Biochemist: How does a binder grip a surface that mixes greasy side chains with charged ones that prefer to stay in water? That is the problem posed by this putative ModE-family transcriptional regulator from Desulfovibrionaceae.

The target sequence, possibly a single domain: MKRNPEIILRLRVWLEQEDQTYIGIGSTLLLQQVEKLGSLRKAAEALGMSYRRAWGKLKSAEERIGKPLVEKTKGKGQRFNLSPYGKEVMEEFLQFYLDVEEYATKRATEVLGMDVTKSGEFYRDDME

The starting nanobody: EVQLVESGGGLVQAGGSLRLSCVASGIDLDDAKMAWYRQPPGNERDWVATILGSVTSYADSVKGRFTVSRDNAKNTLYLQMNSLEPEDTATYYCWDYKNKIWGQGTLVTVSS

Modelled complex:
């Protein structure tokens, strides 16, 4: 069925402490890719982010939170996995993000009279 | 080319269960943002559930009865539907948010 050109909902949400990023969708997606790929460099590449920027985001989040989010896998190679806390934070923030995104979609219809489509992509700006 | 094919629909009595499948090709479901939608007869498509990575979100009307899961080895998304009610009668579609592709749909009819 053909309708009007779709309107895309883009949602940016992050939490700060002392004017520094605590956790946001960008660092959360980075953690997801680290878990999948076992490498921060590969994770950054998958998200179109420089390694330097990815490292900075991870370090800043760990500093603000006060706990490591990633850890080296024991034994062979330089494989990284999420720490138990890193996995928990990633999953909890993704759940929060999805819930807020769905609510925003409903409110767009109720308040703006607009049927919007959730975004399936993240631009670089969304990774802040 | 991205393609989604739903299957598993059918006629079921109220209180029954069905499991729907959505086989994907041309994309890796492992980290894809995917959803199930449904279209009741004569109505608009309604959101049912979203999955992103290991995280899922559900419409209030299906919480506790429906479960989304993914088998990455088979590149297949599932919707397990329990305690079905006549109001769940609809054509069910899987949706790929990134590529904006629907499957053909699979019809679920729940009889009272």
């Amino acid at each position: 069925m053909k309708r009007n050109p779709e309107i895309i909902l883009r949602l940016r949400v992050w939490l700060e402490q002392e004017d520094q990023t605590y956790i946001g969708i960008g660092s959360t997606l980075l953690l997801q890719q680290v878990e999948k790929l076992g490498s921060l460099r590969k994770a950054a590449e998958a998200l179109g982010m420089s390694y330097r920027r990815a490292w900075g985001k991870l370090k800043s989040a760990e500093e603000r939170i006060g706990k490591p989010l990633v850890e080296k896998t024991k034994g062979k190679g330089q494989r990284f996995n999420l720490s138990p806390y890193g996995k928990e934070v990633m999953e909890e923030f993704l759940q929060f993000y999805l819930d807020v995104e769905e609510y925003a979609t409903k409110r767009a219809t109720e308040v703006l009279g607009m049927d919007v489509t959730k975004s399936g992509e993240f631009y670089r700006d969304d990774m802040e | 080319e991205v393609q989604l094919v739903e299957s598993g629909g059918g006629l079921v009595q109220a209180g029954g269960s069905l499991r729907l499948s959505c086989v994907a090709s041309g994309i890796d479901l492992d980290d894809a943002k995917m959803a199930w939608y449904r279209q009741p007869p004569g109505n608009e498509r309604d959101w049912v559930a979203t999955i992103l990575g290991s995280v899922t979100s559900y419409a209030d009307s299906v919480k506790g009865r429906f479960t989304v899961s993914r088998d990455n080895a088979k590149n297949t998304l599932y919707l397990q539907m329990n305690s079905l009610e006549p109001e769940d009668t609809a054509t069910y579609y899987c949706w790929d948010y990134k590529n904006k592709i629907w499957g053909q749909g699979t019809l679920v009819t729940v009889s009272s």

Structural biologist: Every structure and binding effect here is computed, not measured. Numbering runs sequentially along each chain, with no antibody scheme.

Biochemist: The first trial makes D31L and K33F in the binder's CDR1.

Structural biologist: The pair is predicted to be severely damaging. Binder Asp31 had bonded to target Gln33 and Lys36, and binder Lys33 to target Glu101 and the Ser119 backbone. The variant has no reliable pose, so neither edit can be singled out.

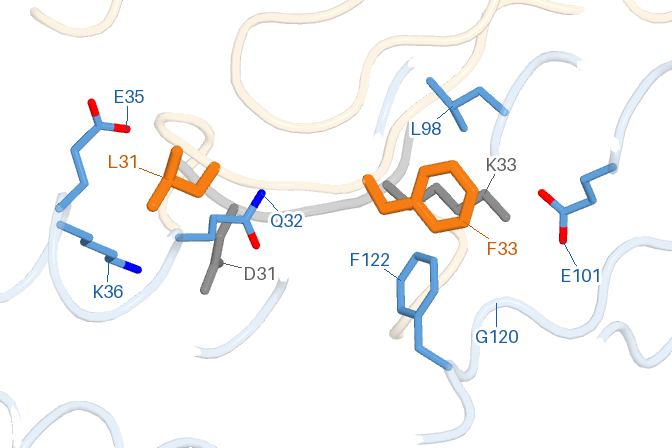
D31L and K33F near target Lys36, Glu101 and Phe122, with old side chains gray, new ones orange and target residues blue. The close-ups each come from a single predicted structure, whose polar contacts are dashed; some don't hold up in repeat predictions, and the text doesn't count them.

Biochemist: What about K33F with V55A in CDR2?

Structural biologist: That is predicted to strengthen binding, and becomes the running best. Binder Phe33 trades lysine's polar bonds for packing against target Lys118, Gly120 and Phe122. The smaller Ala55 keeps target Leu94 and Gln95 and exchanges Glu91 for Leu98. Burying nonpolar surface may outweigh the lost bonds, though the credit is shared.

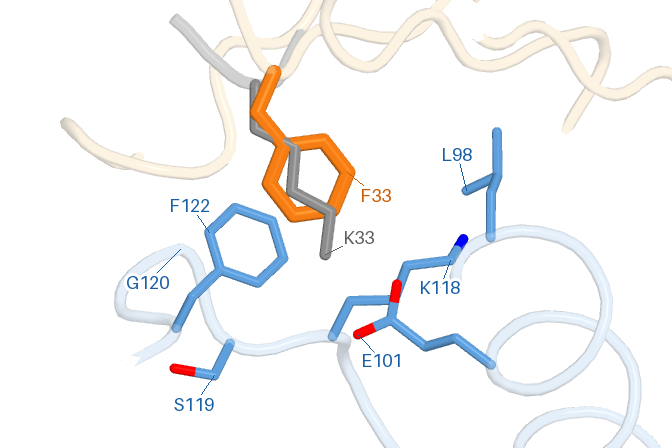
K33F beside target Lys118, Gly120 and Phe122.

Biochemist: Next, D28Q in CDR1 and Y97N in CDR3?

Structural biologist: The calculation strongly disfavors them, and finds no trustworthy pose. Binder Asp28 had paired with target Lys36, and binder Tyr97 had packed and hydrogen-bonded against target Lys118. Losing either charge or ring could matter.

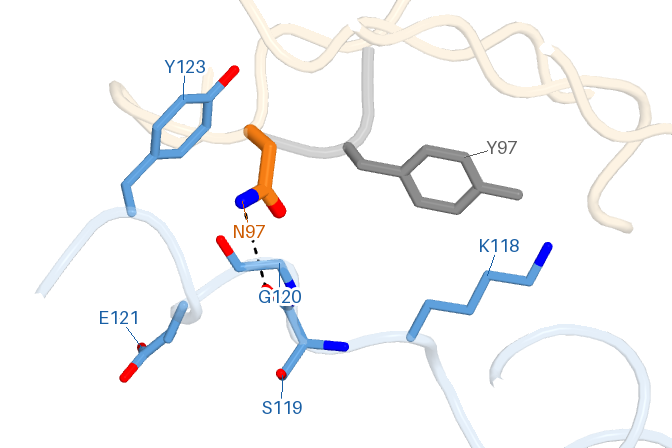
Y97N near target Lys118 and Ser119.

Biochemist: And T50I with T56A, both in CDR2?

Structural biologist: They are predicted to weaken binding greatly, leaving the placement uncertain. Isoleucine cannot make binder Thr50's hydrogen bond to target Glu102. Binder Thr56 holds target Gln95 through its backbone, which alanine could in principle still do.

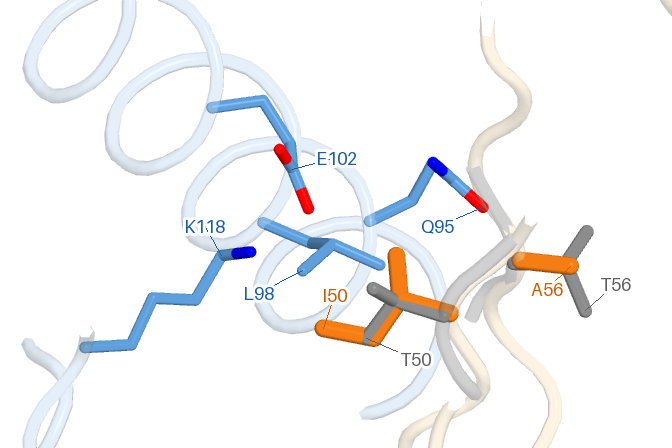
T50I and T56A overlaid on the earlier pose, near target Gln95 and Glu102.

Biochemist: What does G53Y do in CDR2?

Structural biologist: It is predicted to be advantageous and joins the running best. The binder's glycine only grazed target Gln32, whereas tyrosine lies against Gln32 and Leu94. The ring probably fills vacant space between two target helices.

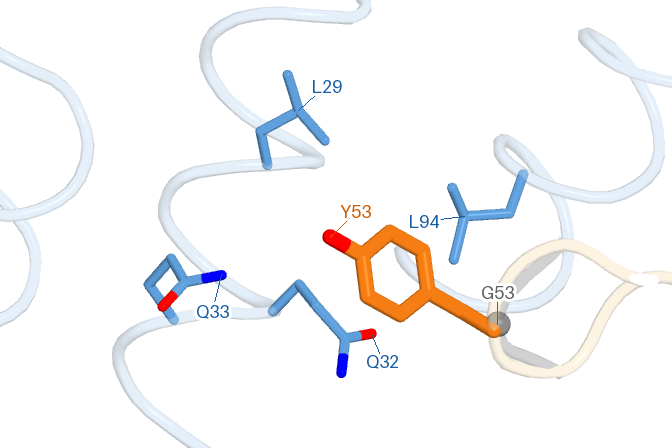
G53Y beside target Gln32 and Leu94.

Biochemist: Then T50W in CDR2 with Y97T?

Structural biologist: The calculation disfavors this heavily, with no dependable pose. Binder Thr50 was only skimming target Leu98 and Lys118, but that need not mean room for tryptophan. The binder also loses the ring that rested on Lys118.

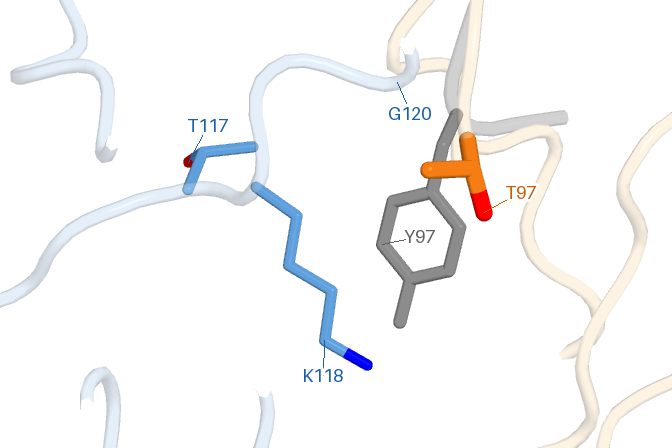
Y97T near target Thr117, Lys118 and Gly120.

Biochemist: How about D31L, now with L52I in CDR2?

Structural biologist: This pair is favored by the calculation and is carried forward. Binder Leu31 gives up aspartate's bonds to target Gln33 and Lys36 and nestles against Leu29, Gln32 and Phe122. Binder Ile52 keeps target Phe122 and adds Leu98, while Tyr53 gains a hydrogen bond to target Glu35. D31L and K33F fared badly together in the first trial, so their value seems to depend on neighboring residues.

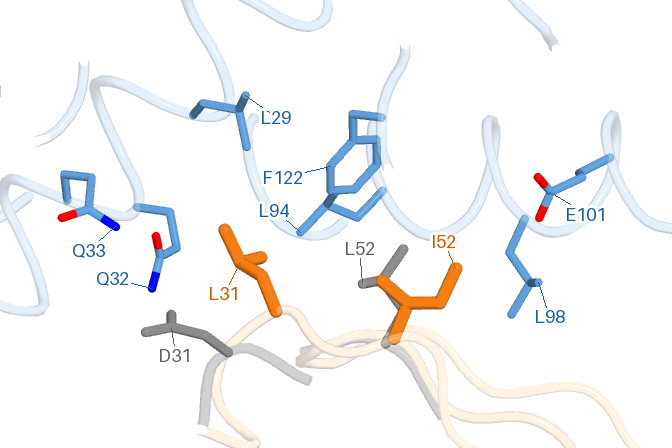
D31L and L52I among target Leu29, Gln32, Leu98 and Phe122.

Biochemist: What follows from L31N alone?

Structural biologist: It is predicted to weaken binding. The binder's asparagine merely brushes target Gln32 and Gln33, abandoning Leu29 and Phe122. Since it is close to leucine in size, this spot apparently prefers a nonpolar side chain.

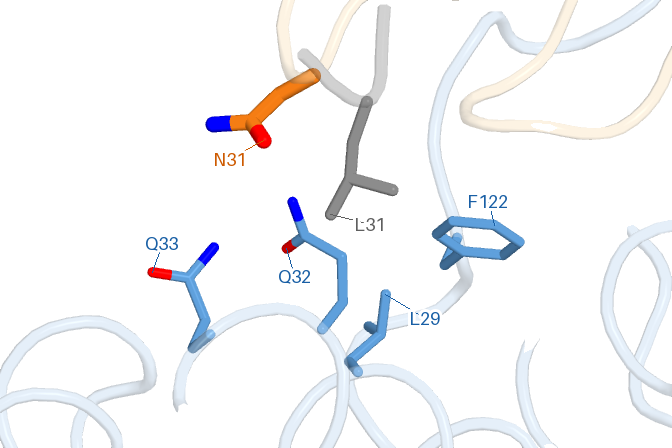
L31N near target Leu29, Gln32 and Phe122.

Biochemist: And D28E?

Structural biologist: That is predicted to be tolerated, with essentially no change, so the running best keeps Asp28. Either acid forms the salt bridge to target Lys36, whose flexible side chain presumably accommodates the extra length.

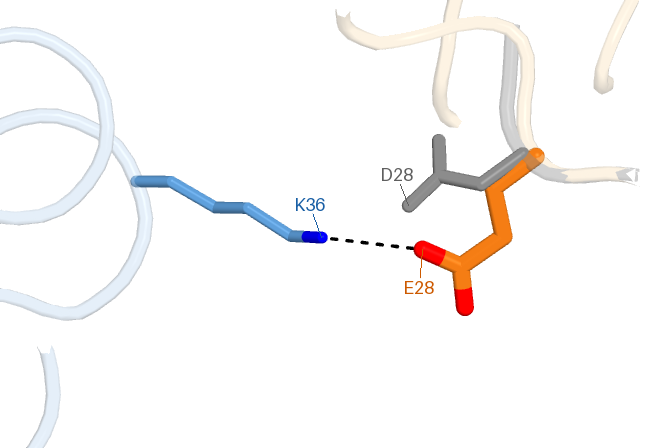
D28E beside target Lys36.

Biochemist: What of T50K with K100H in CDR3?

Structural biologist: Predicted binding weakens sharply, and no convincing pose emerges. Histidine, mostly neutral, is a poor substitute in binder Lys100's salt bridge with target Glu6. Binder Lys50 might meet target Glu102, but would also approach the like charge of Lys118.

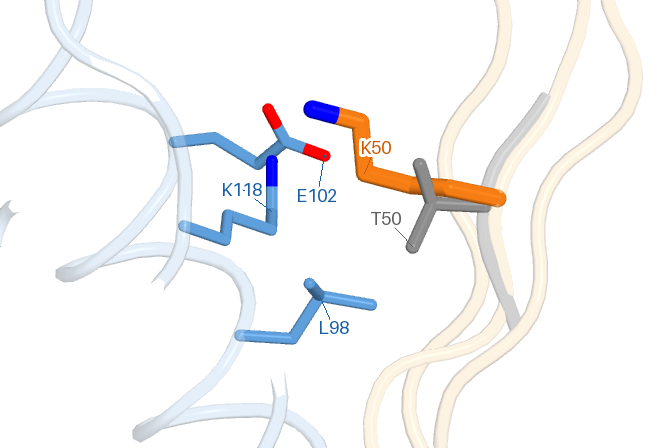
T50K overlaid on the earlier pose, near target Leu98, Glu102 and Lys118.

Biochemist: Suppose L31I and F33I go in together.

Structural biologist: They are disfavored by the calculation. Binder Ile31 retains only target Gln32, and Ile33 keeps Gly120 and Phe122 but loses the target's Tyr97 and Glu121. Both positions remain hydrophobic, which suggests that shape and reach matter too.

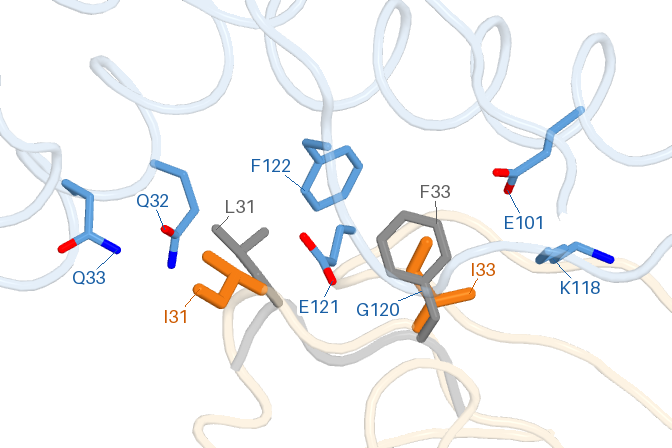
L31I and F33I near target Gln32, Gly120 and Phe122.

Biochemist: And F33R by itself?

Structural biologist: It is predicted to be very damaging. The binder's arginine gains a salt bridge to target Glu101, but sits near positive Lys118 and forfeits the ring's packing. Binder Leu31 also leaves target Phe122. One ion pair seems poor compensation for that nonpolar cluster.

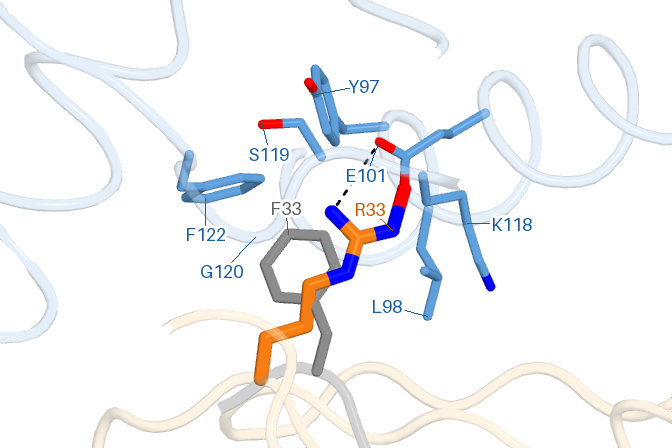
F33R near target Glu101, Lys118 and Phe122.

Biochemist: Next come I52L and Y97G.

Structural biologist: The calculation goes strongly against them. Binder Leu52 keeps target Leu98 and Phe122 and adds Leu94, while Gly97 loses the packing on target Lys118. I suspect the missing ring, since leucine served at 52 earlier, but the edits are not separated.

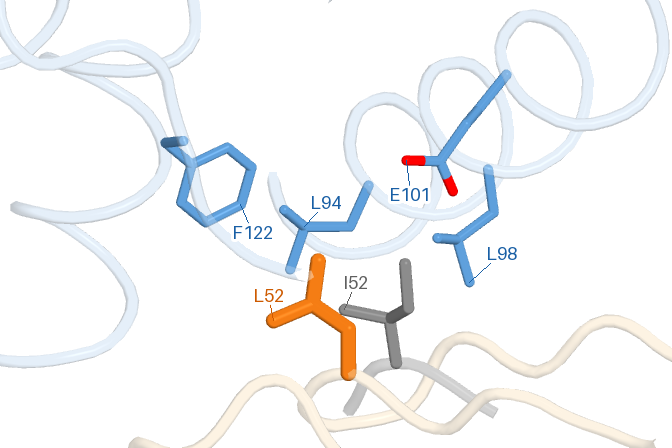
I52L among target Leu94, Leu98 and Phe122.

Biochemist: What about T50L with T56M?

Structural biologist: These are predicted to weaken binding substantially. Binder Leu50 now rests on target Leu98, and Met56 preserves the backbone bond to Gln95. However, binder Ser57 leaves target Leu98 and Glu102, and binder Lys98 loses its salt bridge to Glu121. The added bulk may shift the fit.

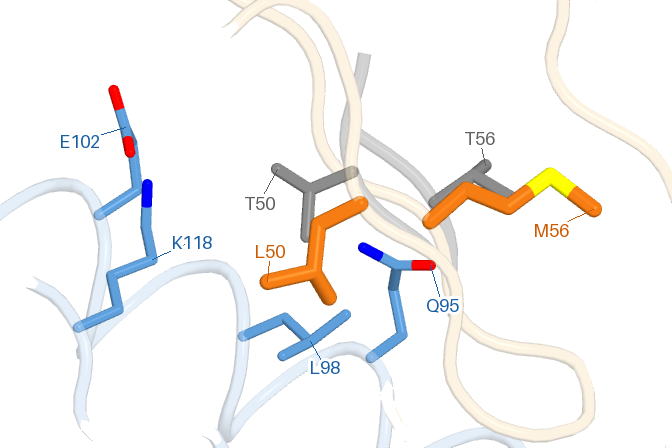
T50L and T56M near target Gln95, Leu98 and Glu102.

Biochemist: And S54K in CDR2 with K100Q?

Structural biologist: Binding is predicted to suffer badly, with no credible pose. Binder Ser54 lay against target Glu91, which might seem to suit lysine, but the trial also removes the binder charge that paired with target Glu6. Their separate effects are unknown.

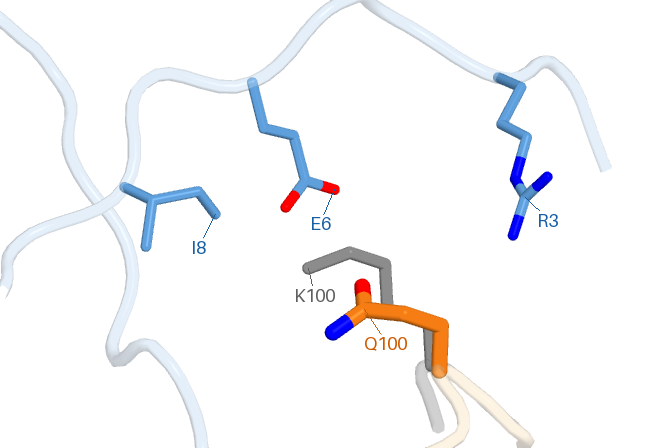
K100Q overlaid on the earlier pose, near target Arg3, Glu6 and Ile8.

Biochemist: How do I52F and Y53E fare?

Structural biologist: They are strongly disfavored by the calculation. Binder Phe52 reaches target Leu29 and Leu94 but leaves Leu98, and Leu31 loses Gln32 and Phe122, perhaps through crowding. Binder Glu53 hydrogen-bonds to target Gln32, yet loses tyrosine's contacts with Met90 and Glu35.

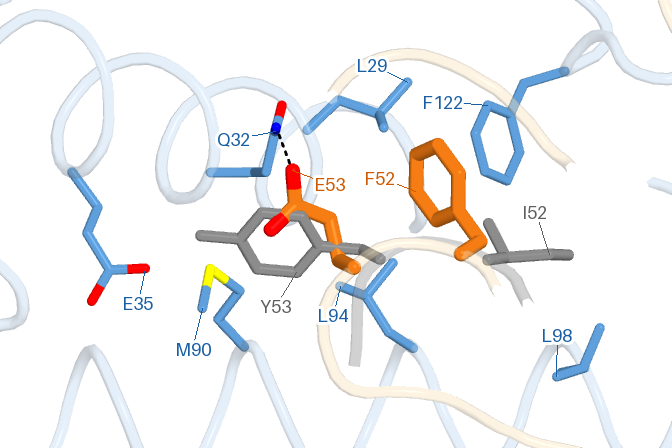
I52F and Y53E among target Gln32, Glu35, Leu94 and Phe122.

Biochemist: Then F33N with Y97W?

Structural biologist: The combination is predicted to be highly damaging. Binder Asn33 replaces broad ring packing with a hydrogen bond to the backbone of target Gly120. Binder Trp97 lies on target Ser119 and Gly120 instead of Lys118, so a larger ring does not reproduce tyrosine's contact.

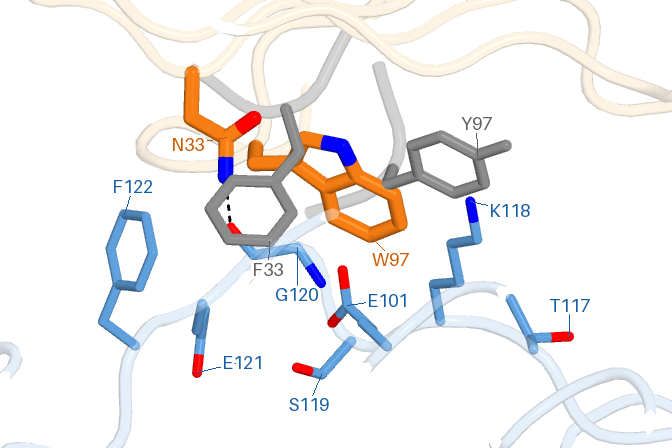
F33N and Y97W near target Lys118, Ser119 and Gly120.

Biochemist: And Y53G with K98Y in CDR3?

Structural biologist: They are predicted to weaken binding drastically, and the pose is unresolved. The binder loses the ring that helped when added alone, along with Lys98's salt bridge to target Glu121. Both losses plausibly contribute.

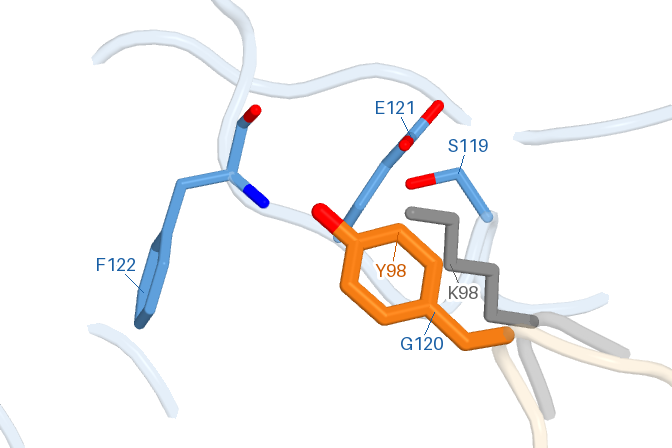
K98Y overlaid on the earlier pose, near target Gly120 and Glu121.

Biochemist: Which design is best overall?

Structural biologist: The one from the seventh trial, carrying D31L, K33F, L52I, G53Y and V55A. Its interface is modelled with confidence, and its predicted binding is far better than the starting nanobody's.

Its sequence: EVQLVESGGGLVQAGGSLRLSCVASGIDLDLAFMAWYRQPPGNERDWVATIIYSATSYADSVKGRFTVSRDNAKNTLYLQMNSLEPEDTATYYCWDYKNKIWGQGTLVTVSS

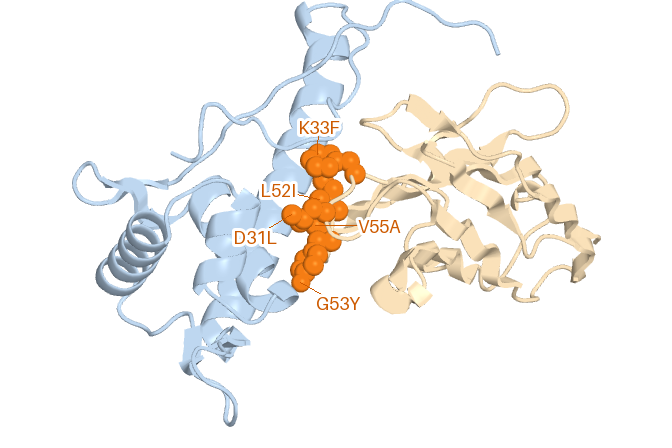
The final complex, with the target pale blue, the binder pale orange and side chains that differ from the start as orange spheres.

Biochemist: So what does this target want from a binder?

Structural biologist: The predictions favor a well-fitted nonpolar center. Binder Leu31, Phe33 and Ile52 gather around target Phe122, Tyr53 spans target Gln32, Glu35, Met90 and Leu94, and little Ala55 sits against target Leu94 and Leu98.

Around it, they favor keeping complementary charges: aspartate or glutamate at binder 28 and Asp30 for target Lys36, Lys98 for target Glu121, and Lys100 for target Glu6. Binder Tyr97 on target Lys118 and the threonines at 50 and 56 also look worth keeping, although these, like the lysines, were only changed in paired edits.

They argue against polar or charged residues at binder 31 and 33, extra bulk at 50, and giving up well-packed rings for an isolated hydrogen bond or salt bridge.